# Nanobody edits against a Gemmatimonadota blue copper domain

The target was a blue (type 1) copper domain-containing protein from Gemmatimonadota.

Target sequence: MQRLLILTTALTALAACSEHSAPSGVGGTTVAVEDNRFTPQQLPIASGSTVTWQWRGGSLHNVTFDDGPTSTTQEDGQFQRQFTAAGTYPYHCTIHGLAMSGSVVVQ

Starting nanobody, numbered sequentially along the chain: EVQLQASGGGFVQPGGSLRLSCAASGATSSVRGSGWFRQAPGKEREFVSAIYLRAPRPHYYADSVKGRFTISRDNSKNTVYLQMNSLRAEDTATYYCAWLIGGGGGTFQLYWGQGTQVTVSS

Predicted complex (target, then binder):
């Protein structure tokens, strides 16, 4: 399976590694979707930033925000969301519930 | 420190009902959510249900329990409940409550209760 997603511009095709770690230049707005955690669990960003969730495990997960936006349930690839309004945006994986939770904090 | 006390497990025939409860004590003023997991022998612990406080969409269920289980919370008692109806043999497991509580600085920590056994005999 590849990291390229329908929603991602082809130009953002990283050789995401983890063996496939992401390039360090995107670490400030990237969240790893691992088995069974989000890393970092809390991501502070500037208003207007786009956050990329990159699947780095092998299991099915999703990113489900309390305020509504939701990725598909997938085992690889990525999901993106842009944030504008300041605040805390909690999310979780609906497969793993409370045990797999995170937040984006928009400054 | 947060402490969790789960109760309500037992033996029941298929088709029966049980109500689990899990009371929290300690520093619970910043709770994000409360819920239930279960673990059958030889299997990994799996998510059952959660209720997220202050979320516009607060209730979540594993597909295997939707329509049969209902989660609820009494904030005045710091207690989460799981009403389990139409129980089946595959619901046999140790049930664990869990509470996700803020740790300052926008972080969260997950606290676990001791298990309570649910056995659905066929």
């Amino acid at each position: 399976m590849q990291r390229l997603l329908i929603l991602t511009t082809a130009l953002t095709a990283l050789a995401a590694c983890s063996e496939h770690s992401a390039p360090s230049g995107v670490g400030g707005t990237t969240v790893a979707v691992e088995d069974n955690r989000f890393t970092p669990q809390q991501l502070p960003i500037a208003s207007g930033s786009t956050v990329t969730w990159q699947w780095r495990g092998g299991s099915l997960h999703n990113v489900t925000f309390d305020d509504g936006p939701t990725s598909t349930t997938q085992e690889d690839g990525q999901f993106q969301r842009q944030f504008t309004a300041a605040g805390t945006y909690p999310y979780h994986c609906t497969i793993h519930g409370l045990a797999m939770s995170g937040s984006v904090v928009v400054q | 420190e947060v402490q969790l006390q789960a109760s309500g497990g037992g033996f029941v025939q298929p088709g029966g009902s049980l109500r689990l409860s899990c009371a929290a004590s300690g520093a619970t003023s910043s709770v994000r959510g409360s819920g239930w997991f279960r673990q059958a022998p030889g299997k990994e612990r799996e998510f059952v249900s959660a209720i997220y406080l202050r979320a516009p969409r607060p209730h979540y269920y594993a597909d295997s329990v939707k329509g049969r289980f209902t989660i609820s919370r009494d904030n005045s008692k710091n207690t989460v409940y799981l009403q389990m109806n139409s129980l089946r043999a595959e619901d046999t497991a140790t049930y664990y409550c869990a509470w996700l509580i803020g740790g300052g600085g926008g972080t969260f920590q997950l606290y676990w209760g001791q298990g309570t056994q649910v056995t659905v005999s066929s």

All structures and binding outcomes described here were predicted by computation, and none was measured experimentally.

## CDR contacts with target L98 and its surroundings

The first variant combined A50G, Y52N and R57T in CDR2 with L100Y in CDR3. Binder A50, Y52 and L100 all lay against target L98; Y52 also hydrogen-bonded to its backbone and contacted target H92, while R57 had no persistent partner. The calculation strongly disfavored the set, and no reliable pose emerged. Reshaping so much of the surface around L98 probably spoiled the fit, although no single edit could be blamed.

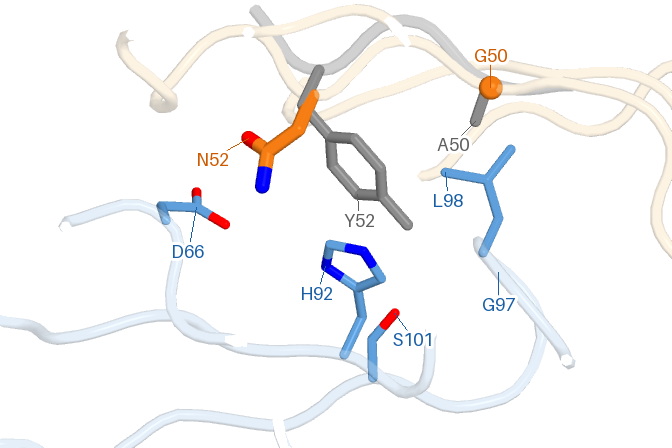
Y52N and A50G overlaid on the baseline pose near target H92 and L98, with old side chains in gray, new ones in orange and target residues in blue. Dashes in these pictures mark polar contacts in a single prediction; the description keeps to bonds found in a majority of the models.

Y52S, L100W, F108E and L110I came next. Besides the contacts of Y52 and L100, these affected L110, which rested on target L98 and A99, and F108, which grazed target Q41 and S103. This variant was also heavily disfavored. Its placement was uncertain, but losing the tyrosine ring, enlarging position 100 or introducing a charge could each have disturbed nonpolar packing.

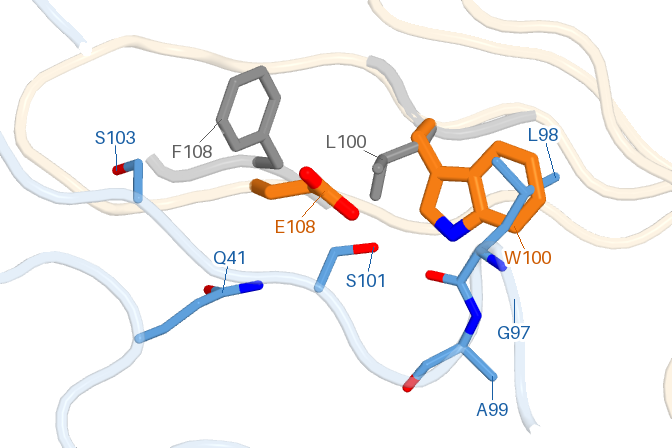
F108E and L100W overlaid on the baseline pose near target Q41, L98 and S103.

R32K in CDR1 was paired with F108L. Binder R32 formed a salt bridge with target D66 and lay against P90, whereas F108 made only light contact. The pair was disfavored by a wide margin and gave no dependable complex. Lysine retains the charge but lacks arginine's flat guanidinium group, which may have mattered beside the proline ring; the edits were not separated here.

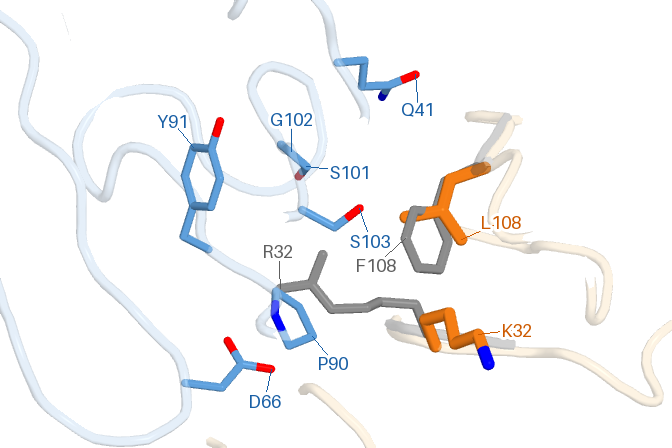
R32K and F108L overlaid on the baseline pose near target D66, P90 and S101.

Another variant joined R32K to G35N, A50P and G106N. In addition to R32 on target D66 and P90 and A50 on L98, it altered G35, which brushed target L98, and G106, which brushed target Q42 and S103. The calculation strongly disfavored it and could not place the binder with confidence. Proline within a strand and side chains at former glycines were both plausible sources of strain.

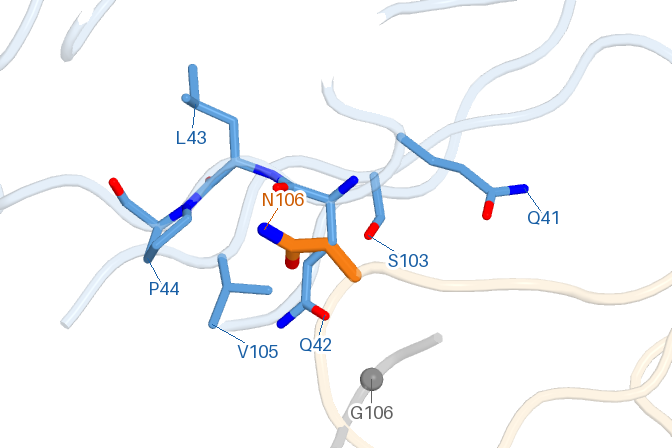
G106N overlaid on the baseline pose near target Q42, S103 and V105.

A50S alone added a hydroxyl to the small binder side chain touching target L98. It was disfavored. S50 still contacted L98, so the likely cost was a polar group beside a hydrocarbon side chain that could offer it no hydrogen bond.

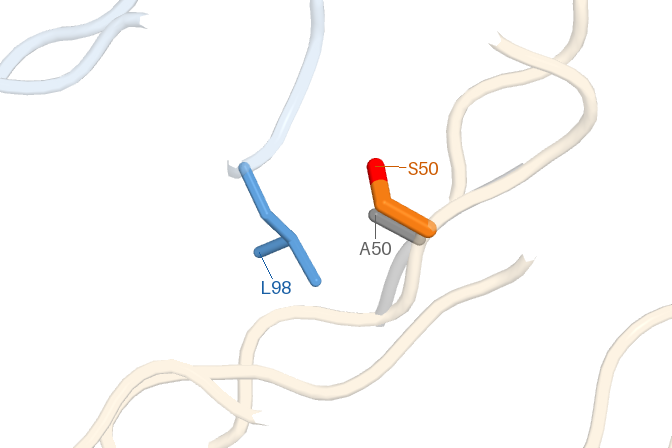
A50S beside target L98.

## CDR1 and CDR3 around target P90 and L98

R32Y replaced the binder arginine that paired with target D66 and contacted P90. The calculation favored this edit, and it became part of the baseline. Y32 kept the P90 contact without the salt bridge, and binder F108 gained packing against target S101. Aromatic rings sit well on proline, which suggested that covering P90 mattered more than carrying a positive charge.

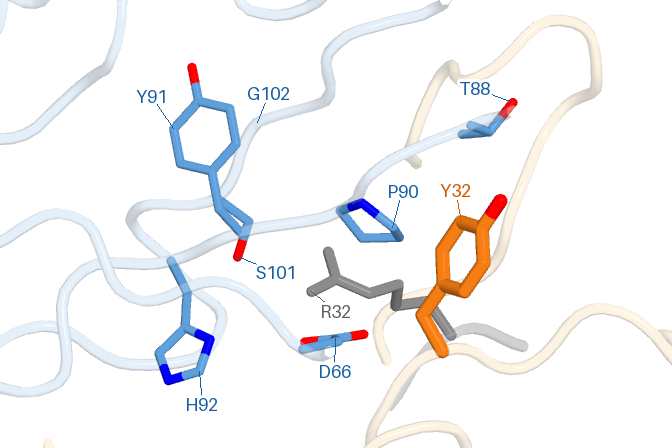
R32Y among target D66, P90, Y91 and H92.

On this baseline, G35V, Y52R, P56A and F108L were introduced together. G35 and P56 lightly touched target L98 and D66, respectively; Y52 lay on target H92 and L98, and F108 now covered target P90 and S101–S103. The combination was strongly disfavored, with no trustworthy pose. Added bulk or charge near L98 was a possible cause, but the individual effects were unresolved.

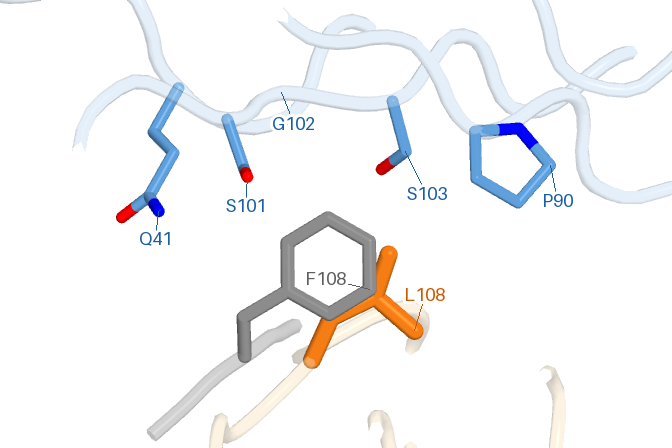
F108L near target P90, S101, G102 and S103.

G33A added just a methyl group to a CDR1 glycine in marginal contact with target L98. The calculation disfavored it sharply and yielded no convincing complex. So large an effect suggested either that there was no room for a side chain or that the loop needed a backbone conformation accessible mainly to glycine.

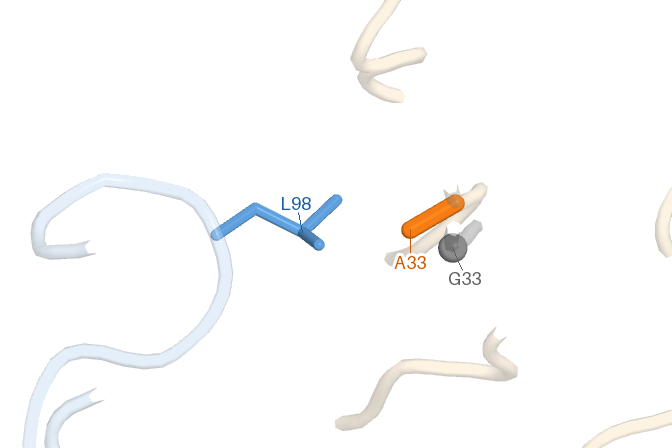
G33A beside target L98.

L100S and G102F were combined in CDR3, where binder L100 contacted target L98 and binder G102 had no consistent partner. The pair was favored and carried forward. S100 stayed against L98, while F102 reached target T88, P90 and S103. Binder Y32 gained packing and a hydrogen bond with target H92, and R54 replaced A55 against target D66; framework F47 and Y60 lost contact with target I95 and H92, respectively. The added aromatic surface at P90 was a plausible benefit, though neither edit was tested alone.

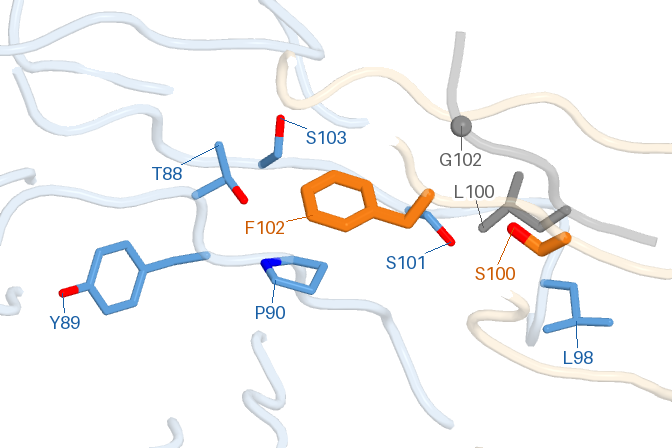
G102F and L100S near target T88, P90, L98 and S103.

G35T placed a branched, polar side chain at the CDR1 glycine that skirted target L98. It was strongly disfavored by the calculation. T35 hydrogen-bonded to the L98 backbone and Y32 gained contacts with target D66 and L98, yet binder F37 and A50 both lost their packing on L98. The threonine probably intruded on the space that held this leucine, at a cost the new hydrogen bonds could not repay.

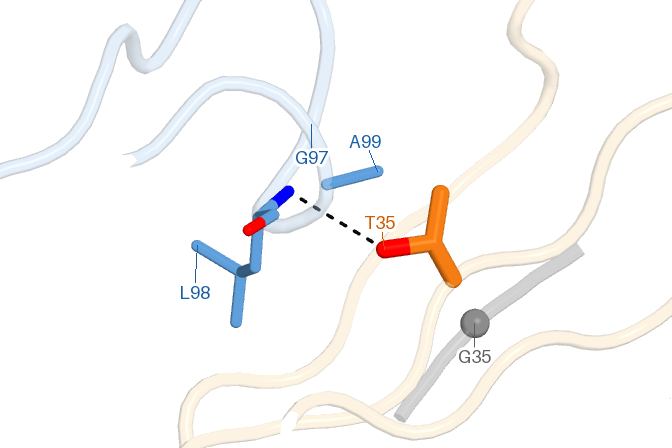
G35T near target G97, L98 and A99, with the old binder overlaid on the new pose.

F108L was then made by itself, at the binder ring covering target P90, S101 and G102. This time the calculation favored it, and the baseline was updated. L108 retained those partners. Binder A55 regained target D66, while the packing of Y32 on target H92, A50 on L98 and R54 on D66 was lost. The contacts did not clearly explain the gain, but the result suggested that the accompanying edits had driven the earlier losses involving F108L.

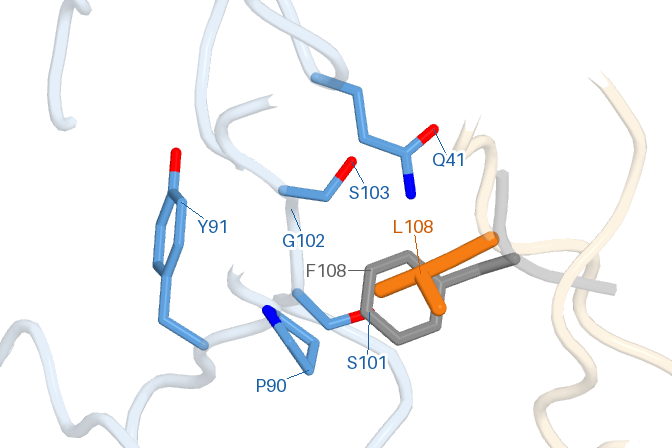
F108L against target P90, S101 and G102.

## CDR2 and CDR3 between target D66 and Q41

The next variant contained G33L, Y52H, S100F and L108E. Binder G33 grazed target L98, S100 grazed L98 and S101, Y52 packed against H92 and L98, and L108 covered P90, S101 and G102. The calculation strongly disfavored these edits. The binder adopted a different pose: L33 met target L60 and T73, H52 hydrogen-bonded to target E75, F100 contacted T73, and E108 lay on T72 and T73, hydrogen-bonding to the latter. Extra bulk near L98 and charge at position 108 may have made the original site untenable.

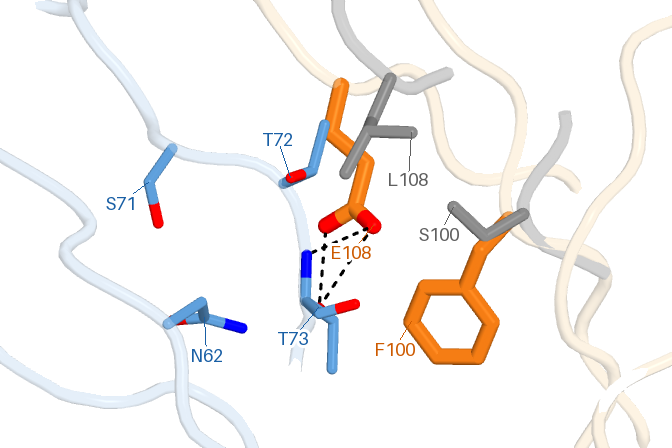
L108E and S100F near target T72 and T73, with the old binder overlaid on the new pose.

Y52R was combined with T107G, changing the tyrosine on target H92 and L98 and a CDR3 threonine that just reached target Q42. The pair was heavily disfavored and had no reliable pose. An arginine was probably a poor substitute for a ring against leucine, although extra loop flexibility from G107 could have contributed.

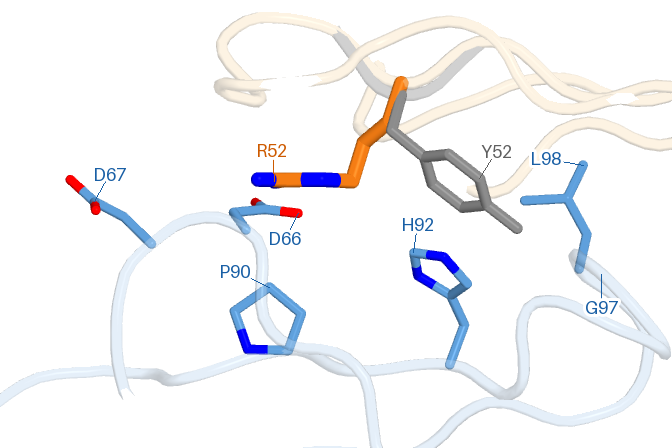
Y52R overlaid on the baseline pose near target D66, H92 and L98.

R54N removed a CDR2 charge in only slight contact with target D66. The calculation was essentially indifferent, and the baseline kept R54. N54 remained at the margin of D66, while binder L108 lost its packing on target P90. The arginine apparently contributed little despite the nearby acid.

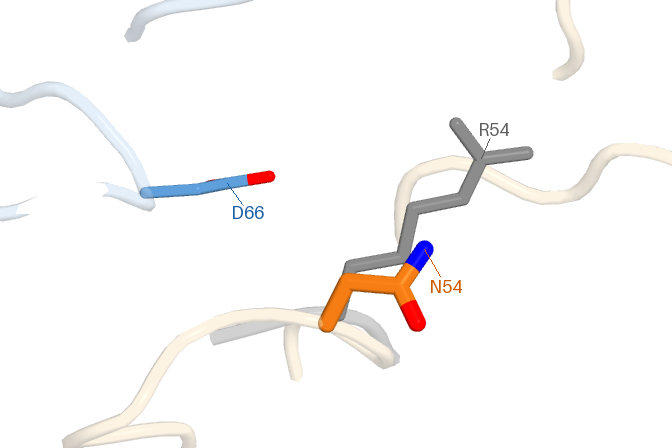
R54N beside target D66.

P56L in CDR2 was tested with G104R, T107A and Q109N in CDR3. P56 skimmed target D66 and T107 skimmed target Q42, while G104 and Q109 had no regular contacts. The set was favored by the calculation and became the baseline. L56 formed a backbone-to-backbone hydrogen bond with D66 and packed against target D67. R104 and A107 only grazed Q42, and N109 remained unengaged. Binder Y32 gained packing and a hydrogen bond with D66, whereas F102 lost target T88 and L108 lost target P90. Replacing proline supplies a backbone NH and frees the loop, making P56L a plausible, though unisolated, source of the gain.

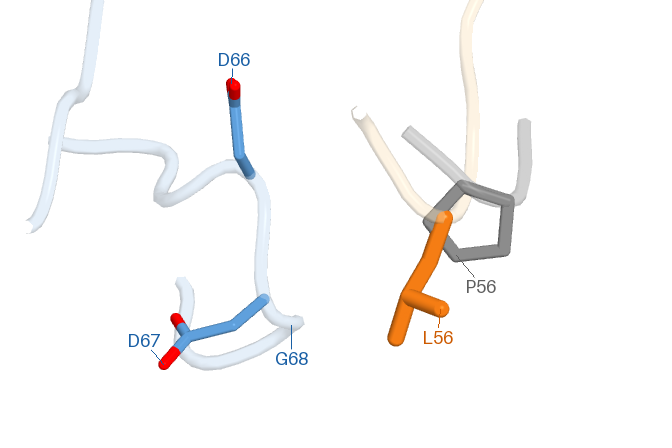
P56L beside target D66, D67 and G68.

L108V shortened the binder side chain lying on target S101 and G102, at a residue that also made a backbone hydrogen bond with target Q41. The calculation disfavored the edit. V108 merely brushed Q41 and S101, and binder Y32 lost its hydrogen bond to target H92. Valine, branching closer to the backbone, probably lacked the reach to hold this contact.

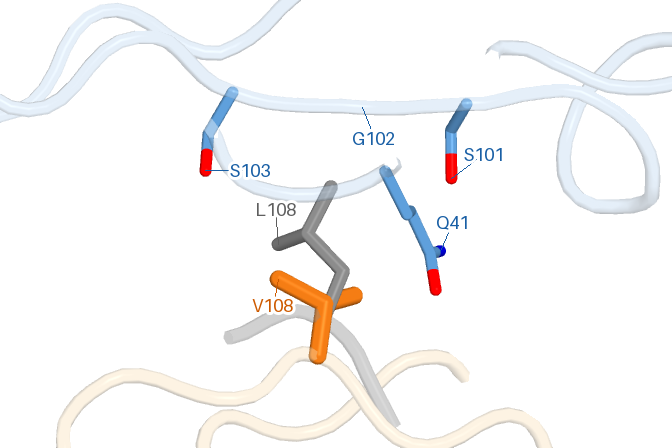
L108V near target Q41, S101 and G102.

## The assembled interface

The best design overall carried R32Y, P56L, L100S, G102F, G104R, T107A, F108L and Q109N. It was strongly favored over the starting nanobody by the calculation, and its interface was predicted with confidence.

Final sequence: EVQLQASGGGFVQPGGSLRLSCAASGATSSVYGSGWFRQAPGKEREFVSAIYLRALRPHYYADSVKGRFTISRDNSKNTVYLQMNSLRAEDTATYYCAWSIFGRGGALNLYWGQGTQVTVSS

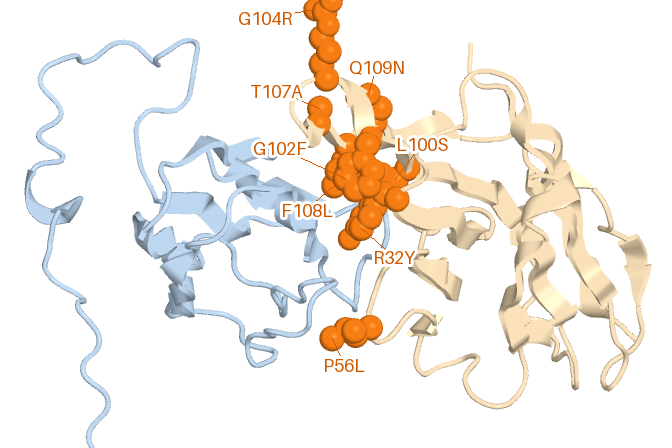
The final complex, with the target in pale blue, the binder in pale orange and side chains differing from the start as orange spheres.

The predictions favored a close, largely nonpolar enclosure for target L98 and A99, built from binder F37, Y52 and L110 with help from Y32. Framework F47 and Y60 extended it over target H92 and T94–G97. Glycine was preferred at binder positions 33 and 35, and alanine over serine at 50. Every variant replacing Y52 was disfavored, though always alongside other edits.

At target P90, the favored designs presented aromatic rings: F102, and Y32, which also hydrogen-bonded to target D66, H92 and the Y91 backbone. Target D66 did not appear to need a positive partner and was instead met by Y32, A55 and the backbone of L56. In CDR3, leucine suited position 108 better than phenylalanine or valine, lying on target S101 and G102, while binder G105, G106 and L108 made backbone hydrogen bonds with target Q42, S103 and Q41, respectively. The predictions argued against crowding target L98, placing polar side chains against it, or shortening the side chain at binder position 108 below the reach of leucine.